The site on Protein RibT poses a mixed chemical problem. Basic and acidic side chains lie close together, beside a nonpolar patch formed by strands and a helix, so a binder must pair with some charges while tolerating their neighbors and covering the patch.

Target sequence: MLIRYKKSYEKIAMGLLSFVPSEKEIKVLLQTIRKYEEDEKWQLFLWKNGDDIIGVVGIHFKNDHEAEIEHISVNPSYRAQGVGRAIILALGTALGEDVRVVPSAAIKSYFENCFREEEKETKD

Starting antibody Fv: VH: QVQLQQSGAELSKPGASVKMSCKASGYTFIGYYMHWIKQRPGQGLEWIGYISPIIGLIEYNQNFKDKATLTADKSSSTAYMELSSLTSEDSAVYYCARDYKGLLYWGQGTTLTVSS VL: DIQLTQSPSSLAVSAGDNVTMSCKSSQSLLDSNDKKDMLAWYQQKPGQSPKLLIYWASNRESGVPDRFTGSGSGTDFTLTISRVQVEDLAIYYCHQFYDTPTFGGGTKLEIK

The predicted pose of the binder on its target:
């Protein structure tokens, strides 16, 4: 389920964000987390599974009707279990019909892969 | 100027429900979380929960998750709190507060009196 | 949850006195990356709602007189009021926003 980012989650959120290629440098990562903390148009959420926080998603409101996904990451141990897809669908549901959710250029491939059925399990 | 205008005082009977409102102006209502806080007479401040108007995320204090229901109406910039199964312990002033970077900016409060 | 313990619970002083009150947290509120403590102080005058005085432990909110001073870091925080005035009669609360919000029990200031 989606939950609000809080300062207490900073280390976990930074750890998850560090899997995003643009966020590998600690200086860039700190600037990113600060933007989510200080700019109301930039909002960071975590994905909670039981007591574990296994995902992170950051959105940028381009305007009142469009939210762009700027960052998304899932704990590698939970990959290939549909978590990324679940996060994106939960964002769409939560934002409702008035706000369109779109991927940024940087995450477009990830976004498209979340909704692509891989046929490797049906034919080898 | 940020303003939170809360609904008027309520007098209720035990076992009833009450719904109070908090109308926001002077900021982008949907961009910020709205908190609710309880203060019984002569007592301190007790956090009830918050709601995000834009994403509909809600977090409750464990003690209030079966007592309080938080909702928001984006079109009227109004947050609501409903309290159910009222008892004398629910008699208090209830505040809404806008969350700005974790800092709280408070409405004037709604006084609820529950008496038999 | 993070517990905040305020002391004293109440005090009475004469106008012109200096006053110090304490807020202690069950765990650190410091973000070492930003060197900011996620702690605020609020003033609640009789019959009014709480009003923000101090944020990040030591930063005065706009319009707050400079006789209000916040200090401390980590787990131990102090609000000092220099030359207390009659209008400072209030209950003062600390508040943490490091995690799920919690408040201290308050310190009631009376002016004799």
């Amino acid at each position: 389920m989606l939950i609000r980012y809080k300062k207490s989650y900073e280390k976990i959120a930074m750890g998850l964000l560090s899997f995003v290629p643009s966020e590998k440098e600690i200086k860039v990562l700190l600037q990113t987390i600060r933007k989510y903390e200080e700019d109301e148009k930039w909002q960071l959420f975590l994905w909670k599974n039981g007591d574990d926080i296994i995902g992170v998603v950051g959105i940028h409101f381009k305007n009142d009707h469009e939210a762009e996904i700027e960052h998304i990451s899932v704990n590698p141990s939970y990959r290939a279990q549909g978590v990324g897809r679940a996060i994106i669908l939960a964002l769409g549901t939560a934002l409702g019909e008035d706000v369109r959710v779109v991927p940024s250029a940087a995450i477009k491939s990830y976004f498209e892969n979340c909704f692509r059925e891989e046929e490797k399990e049906t034919k080898d | 100027q940020v303003q939170l205008q809360q609904s008027g005082a309520e007098l209720s009977k035990p076992g009833a429900s009450v719904k109070m409102s908090c109308k926001a102006s002077g900021y982008t209502f949907i961009g910020y979380y709205m908190h609710w806080i309880k203060q019984r007479p002569g007592q301190g401040l007790e956090w009830i929960g918050y709601i995000s108007p834009i994403i509909g995320l809600i977090e409750y204090n464990q003690n209030f998750k079966d007592k309080a229901t938080l909702t928001a109406d984006k079109s009227s910039s109004t947050a609501y709190m409903e309290l159910s199964s009222l008892t004398s312990e629910d008699s208090a002033v209830y505040y809404c507060a806008r969350d700005y970077k974790g800092l709280l900016y408070w409405g004037q409060g709604t006084t609820l009196t529950v008496s038999s | 949850d993070i517990q905040l313990t305020q002391s004293p619970s109440s005090l009475a002083v004469s106008a012109g006195d200096n006053v110090t009150m304490s807020c202690k947290s069950s765990q650190s509120l410091l973000d070492s990356n930003d060197k900011k403590d996620m702690l605020a102080w609020y003033q609640q005058k009789p019959g009014q709602s709480p009003k923000l005085l101090i944020y990040w432990a030591s930063n005065r909110e706009s319009g707050v007189p400079d006789r209000f001073t916040g200090s401390g870091s980590g787990t131990d925080f102090t609000l000092t009021i220099s030359r207390v005035q009659v209008e400072d009669l209030a209950i003062y609360y600390c508040h943490q926003f490091y995690d799920t919000p919690t408040f201290g029990g308050g310190t009631k200031l009376e002016i004799k």

All structures and binding changes come from a computational model that evaluates predicted interfaces, not from measurement. Numbering is sequential along each chain, and binder residues are marked heavy or light. Each variant is made from, and compared with, the parent sequence, the best design up to that point.

## Variant 1: heavy D99E

In this model, heavy D99E appears to leave the binder much better at binding the target. Both acids form a salt bridge from CDR-H3 to target R4, a strand residue, and the longer glutamate may reach it with less strain. Elsewhere, heavy I54 gains contact with target V99 and light D31 pairs with target R34, while light K36 loses target E38. The replacement enters the parent sequence.

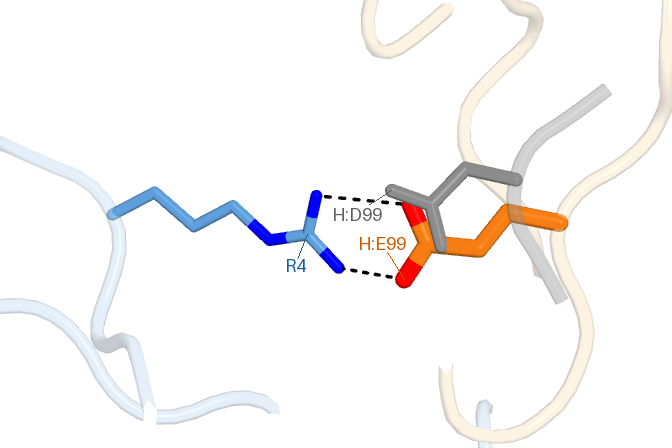
Heavy D99E beside target R4, with the old side chain gray, the new one orange and the target blue. Each close-up shows one of several predicted models, with close polar atoms joined by dashes; the text follows the consensus of the predictions, so the two can differ.

## Variant 2: light Y98D

If the binder takes on light Y98D, its engagement with the target is predicted to be severely impaired. The CDR-L3 tyrosine lies against target loop residues K7 and S8 and shares a backbone hydrogen bond with S8. With aspartate, the model cannot place the binder reliably. A charge complementary to the lysine seems a poor substitute for the ring's broad surface.

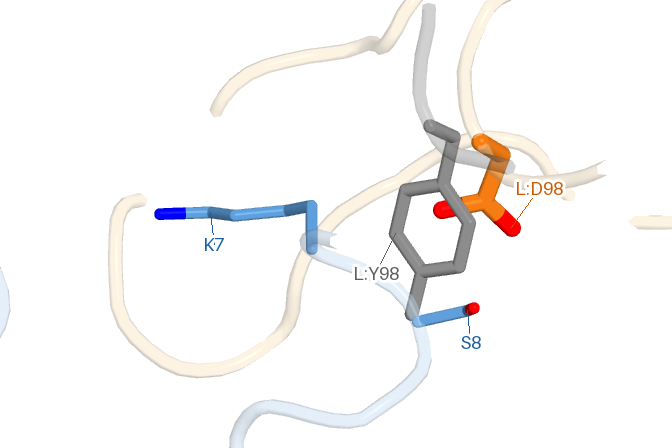
Light Y98D with target K7 and S8.

## Variant 3: heavy I54V, light D31N/Y98I

If heavy I54V and light D31N/Y98I are applied, predicted binding goes down. In CDR-H2, valine keeps target F61 but loses V99. In CDR-L1, asparagine trades salt bridges with target K7 and R34 for a hydrogen bond to E10. Light I98 retains the backbone bond to target S8 but no longer rests against that residue. Any of these losses could contribute, and the parent sequence stands.

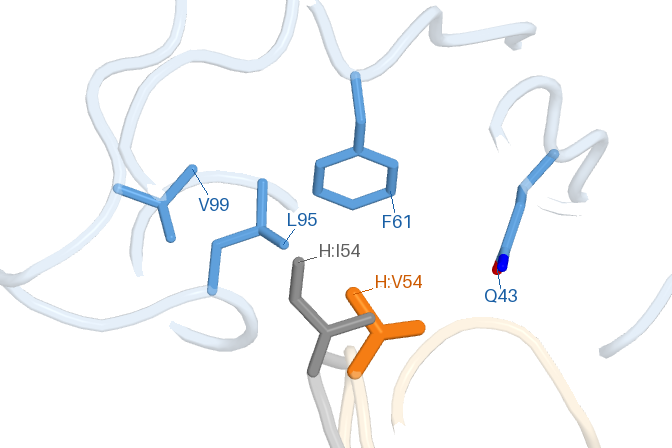
Heavy I54V with target Q43, F61, L95 and V99.

## Variant 4: heavy Y32H/Y33R/I55L

Relative to the parent sequence, heavy Y32H/Y33R/I55L makes the modelled interaction much weaker. In the parent, heavy Y32 grazes target E40, Y33 lies against target R4, and I55 covers target F45 and L95. The variant has no dependable docking geometry. Repulsion between the new arginine and target R4 is plausible, but is not tested separately.

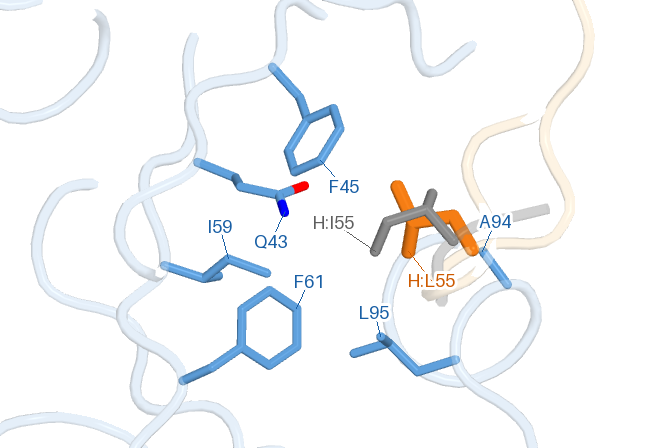
Heavy I55L, overlaid on the earlier pose, with target Q43, F45, I59, F61, A94 and L95.

## Variant 5: light D31W/Y98S/D99Y

The light D31W/Y98S/D99Y variant, set against the parent sequence, is predicted to be a far weaker binder. It removes the acids that pair with target K6, K7 and R34, along with the ring beside K7 and S8. Its placement is too uncertain to assign new contacts. Stripping so many partners from the basic loop probably accounts for the decline.

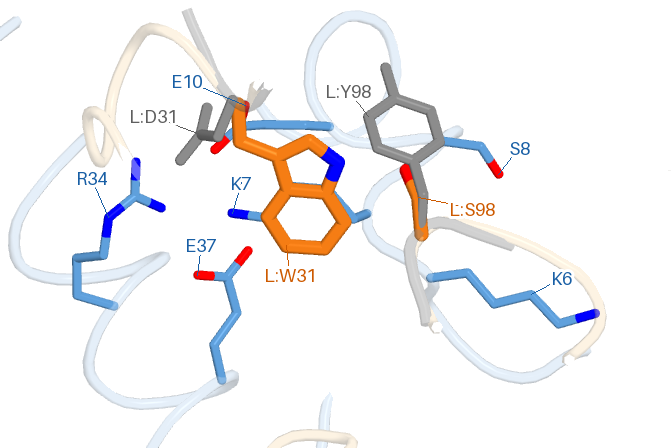
Light D31W/Y98S, overlaid on the earlier pose, with target K6, K7, S8, E10, R34 and E37.

## Variant 6: light D99I

In this model, light D99I appears to leave the binder much worse at binding. The CDR-L3 aspartate forms a salt bridge with target K6 and a hydrogen bond with S8. Isoleucine's side chain can do neither, and no reliable complex emerges. This single replacement suggests that the loop needs a polar, probably acidic, partner here.

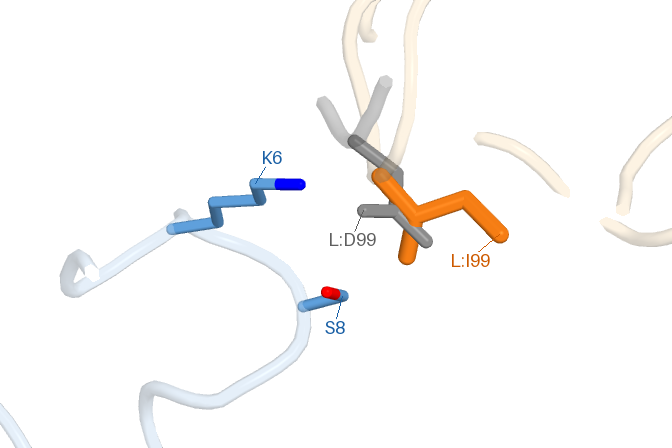
Light D99I with target K6 and S8.

## Variant 7: heavy G31L, light Y98F

With heavy G31L and light Y98F, engagement is expected to be greatly enhanced. The CDR-H1 glycine only skims target E40 and Q43, whereas leucine reaches F61 and makes a backbone hydrogen bond to Q43. Phenylalanine keeps the tyrosine's contacts with target K7 and S8, so the hydroxyl seems dispensable. Added nonpolar burial may explain the gain, although neither replacement is isolated. Both are carried forward.

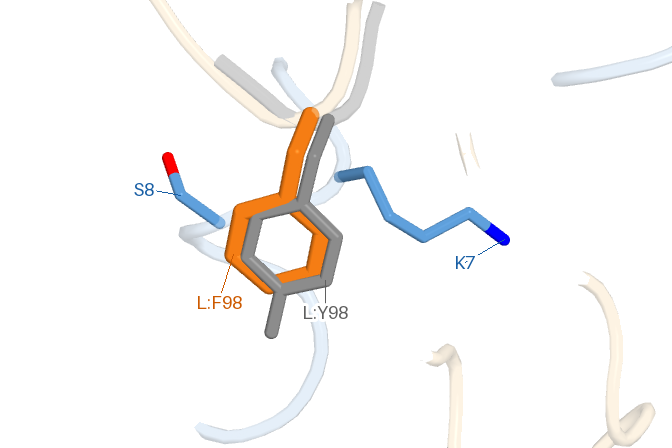
Light Y98F with target K7 and S8.

## Variant 8: heavy I54M/L57H

Applying heavy I54M/L57H sends predicted binding sharply down. In the parent, heavy I54 touches target F61 and V99, and heavy L57 touches target F45. The model finds no convincing arrangement for the variant. Flexible methionine and the more polar histidine may fit this hydrophobic patch poorly, but their effects cannot be separated here.

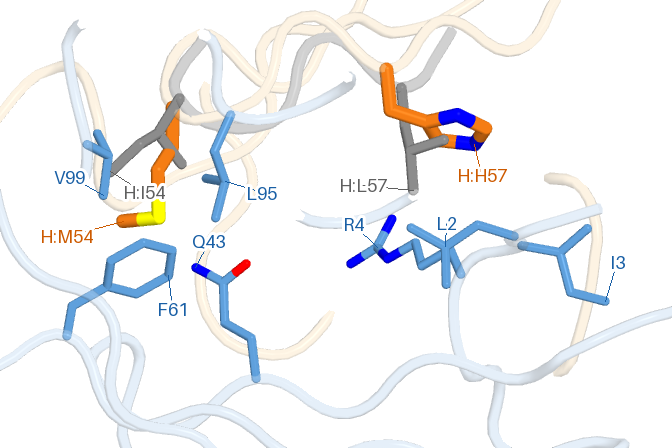
Heavy I54M/L57H, overlaid on the earlier pose, with target L2, I3, R4, Q43, F61, L95 and V99.

## Variant 9: heavy Y33I

Relative to the parent sequence, heavy Y33I weakens the computed interaction. Both CDR-H1 side chains contact target R4, so the contacts alone say little about the decline. An aromatic face can stabilize an arginine through a cation–π interaction, which isoleucine cannot offer, and this may be the difference.

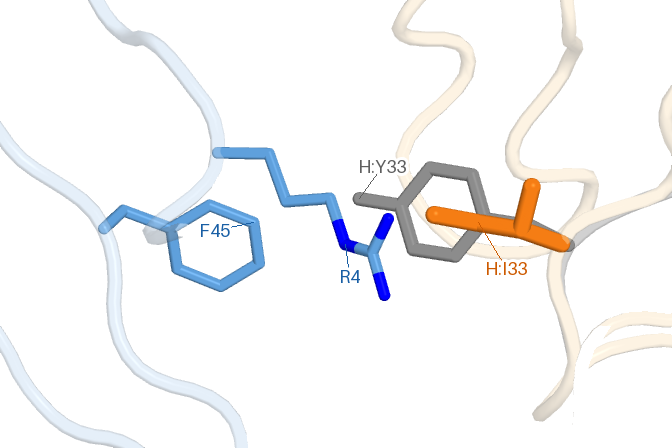
Heavy Y33I with target R4 and F45.

## Variant 10: heavy I54A/L57I

The heavy I54A/L57I variant is predicted to bind about as well as the parent sequence. Alanine still touches target F61 but gives up V99, while heavy I57 keeps target F45 and adds I3. The changes may offset each other, or bulk at heavy position 54 may matter little. Neither is retained.

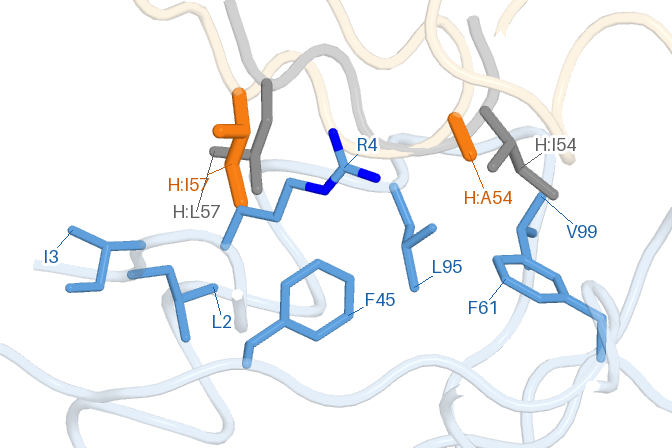
Heavy I54A/L57I with target L2, I3, R4, F45, F61, L95 and V99.

## Variant 11: heavy I54M

In this model, heavy I54M alone appears to leave the binder worse at binding. Methionine keeps target F61 and exchanges V99 for Q43 and L95. Meanwhile, heavy I30 loses target D64, and heavy K74 loses a salt bridge to target D98. The longer side chain may displace its neighbors. The decline is milder than in variant 8, suggesting that heavy L57H adds to the cost there.

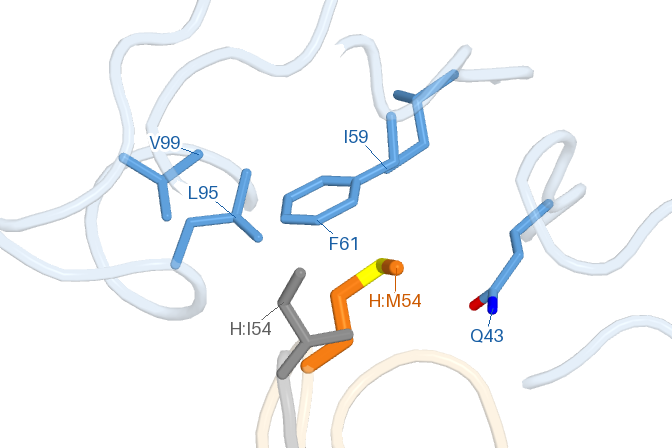
Heavy I54M with target Q43, I59, F61, L95 and V99.

## Variant 12: heavy I55L, light D31S/F98W

If the binder takes on heavy I55L and light D31S/F98W, predicted engagement is roughly preserved. Leucine covers target F45, A94 and L95 just as isoleucine does. Serine replaces salt bridges to target K7 and R34 with hydrogen bonds to K7 and E10, and removes a negative charge near E10 and E37, which may compensate. Tryptophan keeps a ring against target K7 and S8 and adds a backbone bond to K7. The parent sequence is unchanged.

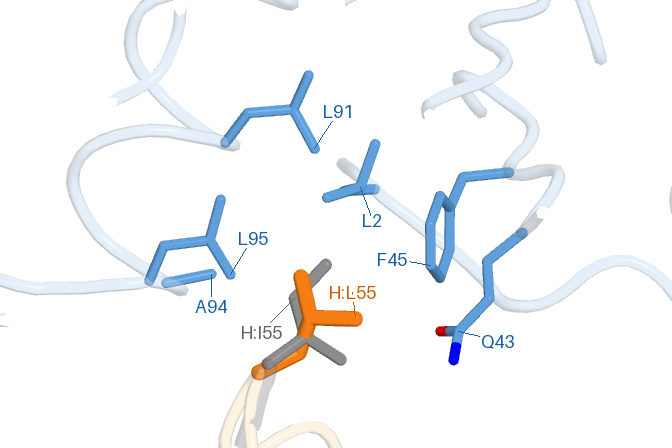
Heavy I55L with target L2, Q43, F45, L91, A94 and L95.

## Variant 13: heavy E59D, light M38D/F98S

If heavy E59D and light M38D/F98S are applied, computed binding falls steeply. Heavy D59 preserves the salt bridge to target K6, and light D38 adds one to target K7, where methionine offers only close contact. Light S98, however, scarcely reaches target K7 and S8 and loses the backbone hydrogen bond. As in variant 2, the missing ring is a likely cause, though here it is not isolated.

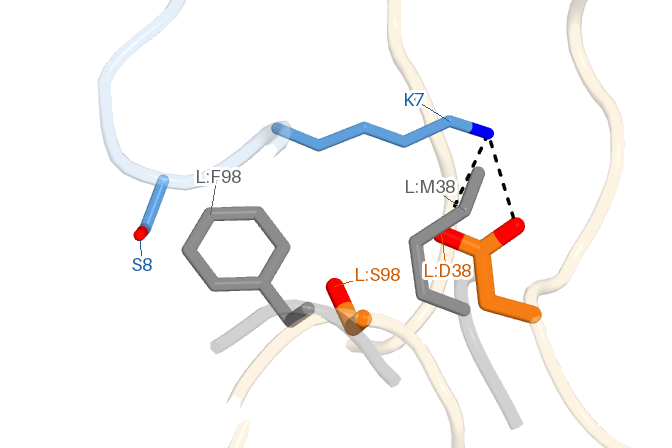
Light M38D/F98S with target K7 and S8.

## Variant 14: heavy L57F, light F98L/T100F

Relative to the parent sequence, heavy L57F with light F98L/T100F makes the predicted interaction far weaker. Heavy F57 leaves target F45 for M1 and I3. Light L98 keeps the backbone bond to target S8 but loses the ring's packing, and light F100 touches target K6 without threonine's hydrogen bond. Heavy Y50 also loses target R4. The cost may be spread across both chains.

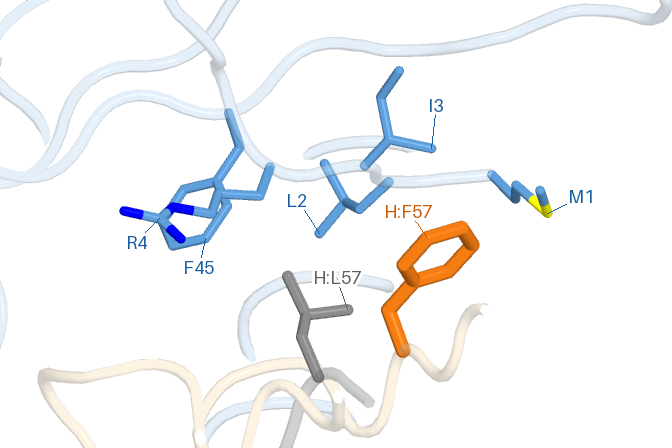
Heavy L57F with target M1, L2, I3, R4 and F45.

## Variant 15: heavy I30K/Y32S, light S32E

The heavy I30K/Y32S, light S32E variant is predicted to be a stronger binder than the parent sequence. In CDR-H1, lysine turns a simple contact with target D64 into a salt bridge, and serine hydrogen-bonds to target E40, which tyrosine only leans on. Heavy R98 also gains a salt bridge to target E40. Light position 32 makes no stable contact before or after. Better pairing with these loop acids probably helps, though no replacement can be credited alone. All three are carried forward.

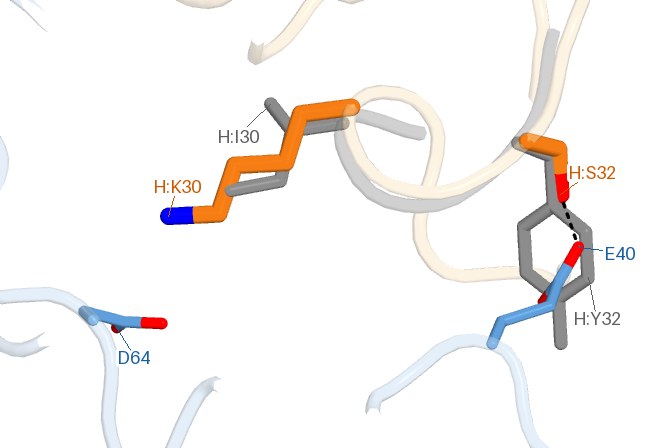
Heavy I30K/Y32S with target E40 and D64.

## Variant 16: heavy Y50K, light D34T

In this model, heavy Y50K with light D34T appears to leave the binder far worse at binding. In the parent, the CDR-H2 tyrosine flanks target R4, and the CDR-L1 aspartate pairs with target K7 and R34. The variant cannot be positioned with confidence. Lysine may repel target R4 and threonine cannot form the salt bridges, but the share of each is unknown.

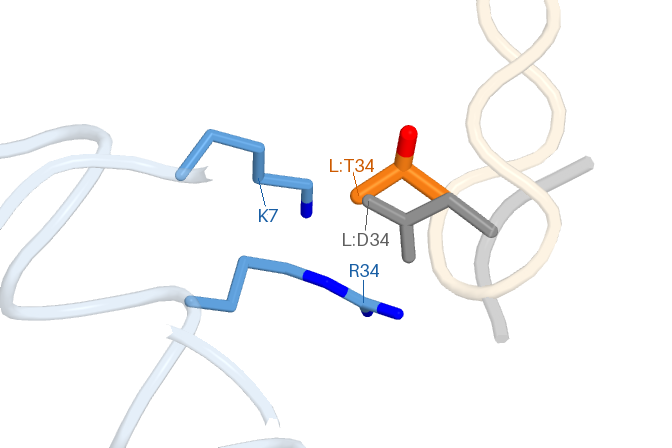
Light D34T with target K7 and R34.

## Variant 17: light D34W

With light D34W, engagement is expected to stay about the same. Tryptophan gives up the salt bridges to target K7 and R34, but lies against helix residues R34 and E38 and removes a like charge near E37. These effects may balance. The acid thus seems dispensable, which points tentatively to heavy Y50K in variant 16. The replacement is not retained.

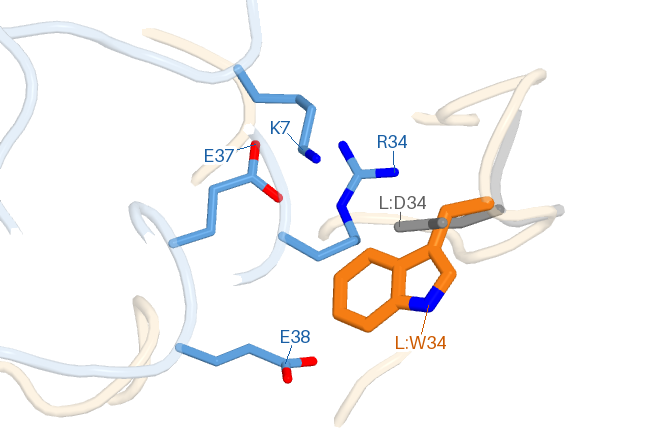
Light D34W with target K7, R34, E37 and E38.

## Final design and site preferences

The best design overall is variant 15, carrying heavy I30K/G31L/Y32S/D99E and light S32E/Y98F. It has a confidently modelled interface and is predicted to bind far better than the starting antibody.

Final sequence: VH: QVQLQQSGAELSKPGASVKMSCKASGYTFKLSYMHWIKQRPGQGLEWIGYISPIIGLIEYNQNFKDKATLTADKSSSTAYMELSSLTSEDSAVYYCAREYKGLLYWGQGTTLTVSS VL: DIQLTQSPSSLAVSAGDNVTMSCKSSQSLLDENDKKDMLAWYQQKPGQSPKLLIYWASNRESGVPDRFTGSGSGTDFTLTISRVQVEDLAIYYCHQFFDTPTFGGGTKLEIK

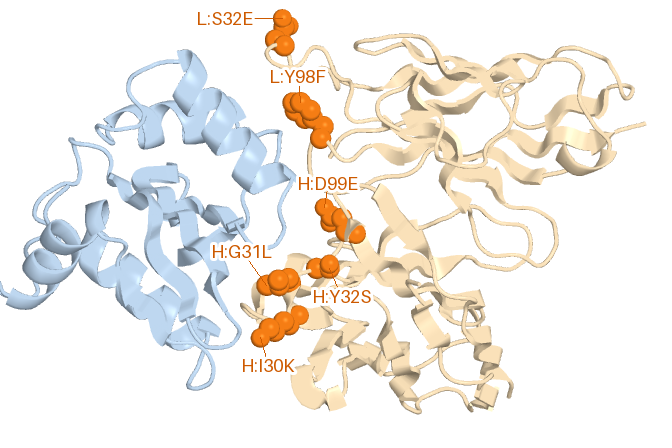
The final complex, with the target pale blue, the binder pale orange and side chains that differ from the start as orange spheres.

The predictions favor surrounding target R4 with glutamate at heavy 99 and tyrosines at heavy 33 and 50. The target's K6–S8 loop is best served by aspartate at light 99 and an aromatic ring at light 98, with heavy E59 and light T100 also meeting K6. The patch around target F45 and F61 suits aliphatic residues at heavy 31, 54, 55 and 57. Lysine at heavy 30 and serine at heavy 32, tested together, complement target D64 and E40. Light 31 and 34 face mixed charges and appear more permissive.

The predictions argue against losing the ring at light 98 or heavy 33, a hydrophobic residue at light 99, and methionine at heavy 54. Less certainly, since they appear only in combinations, they also disfavor positive charges beside target R4 and histidine or phenylalanine at heavy 57.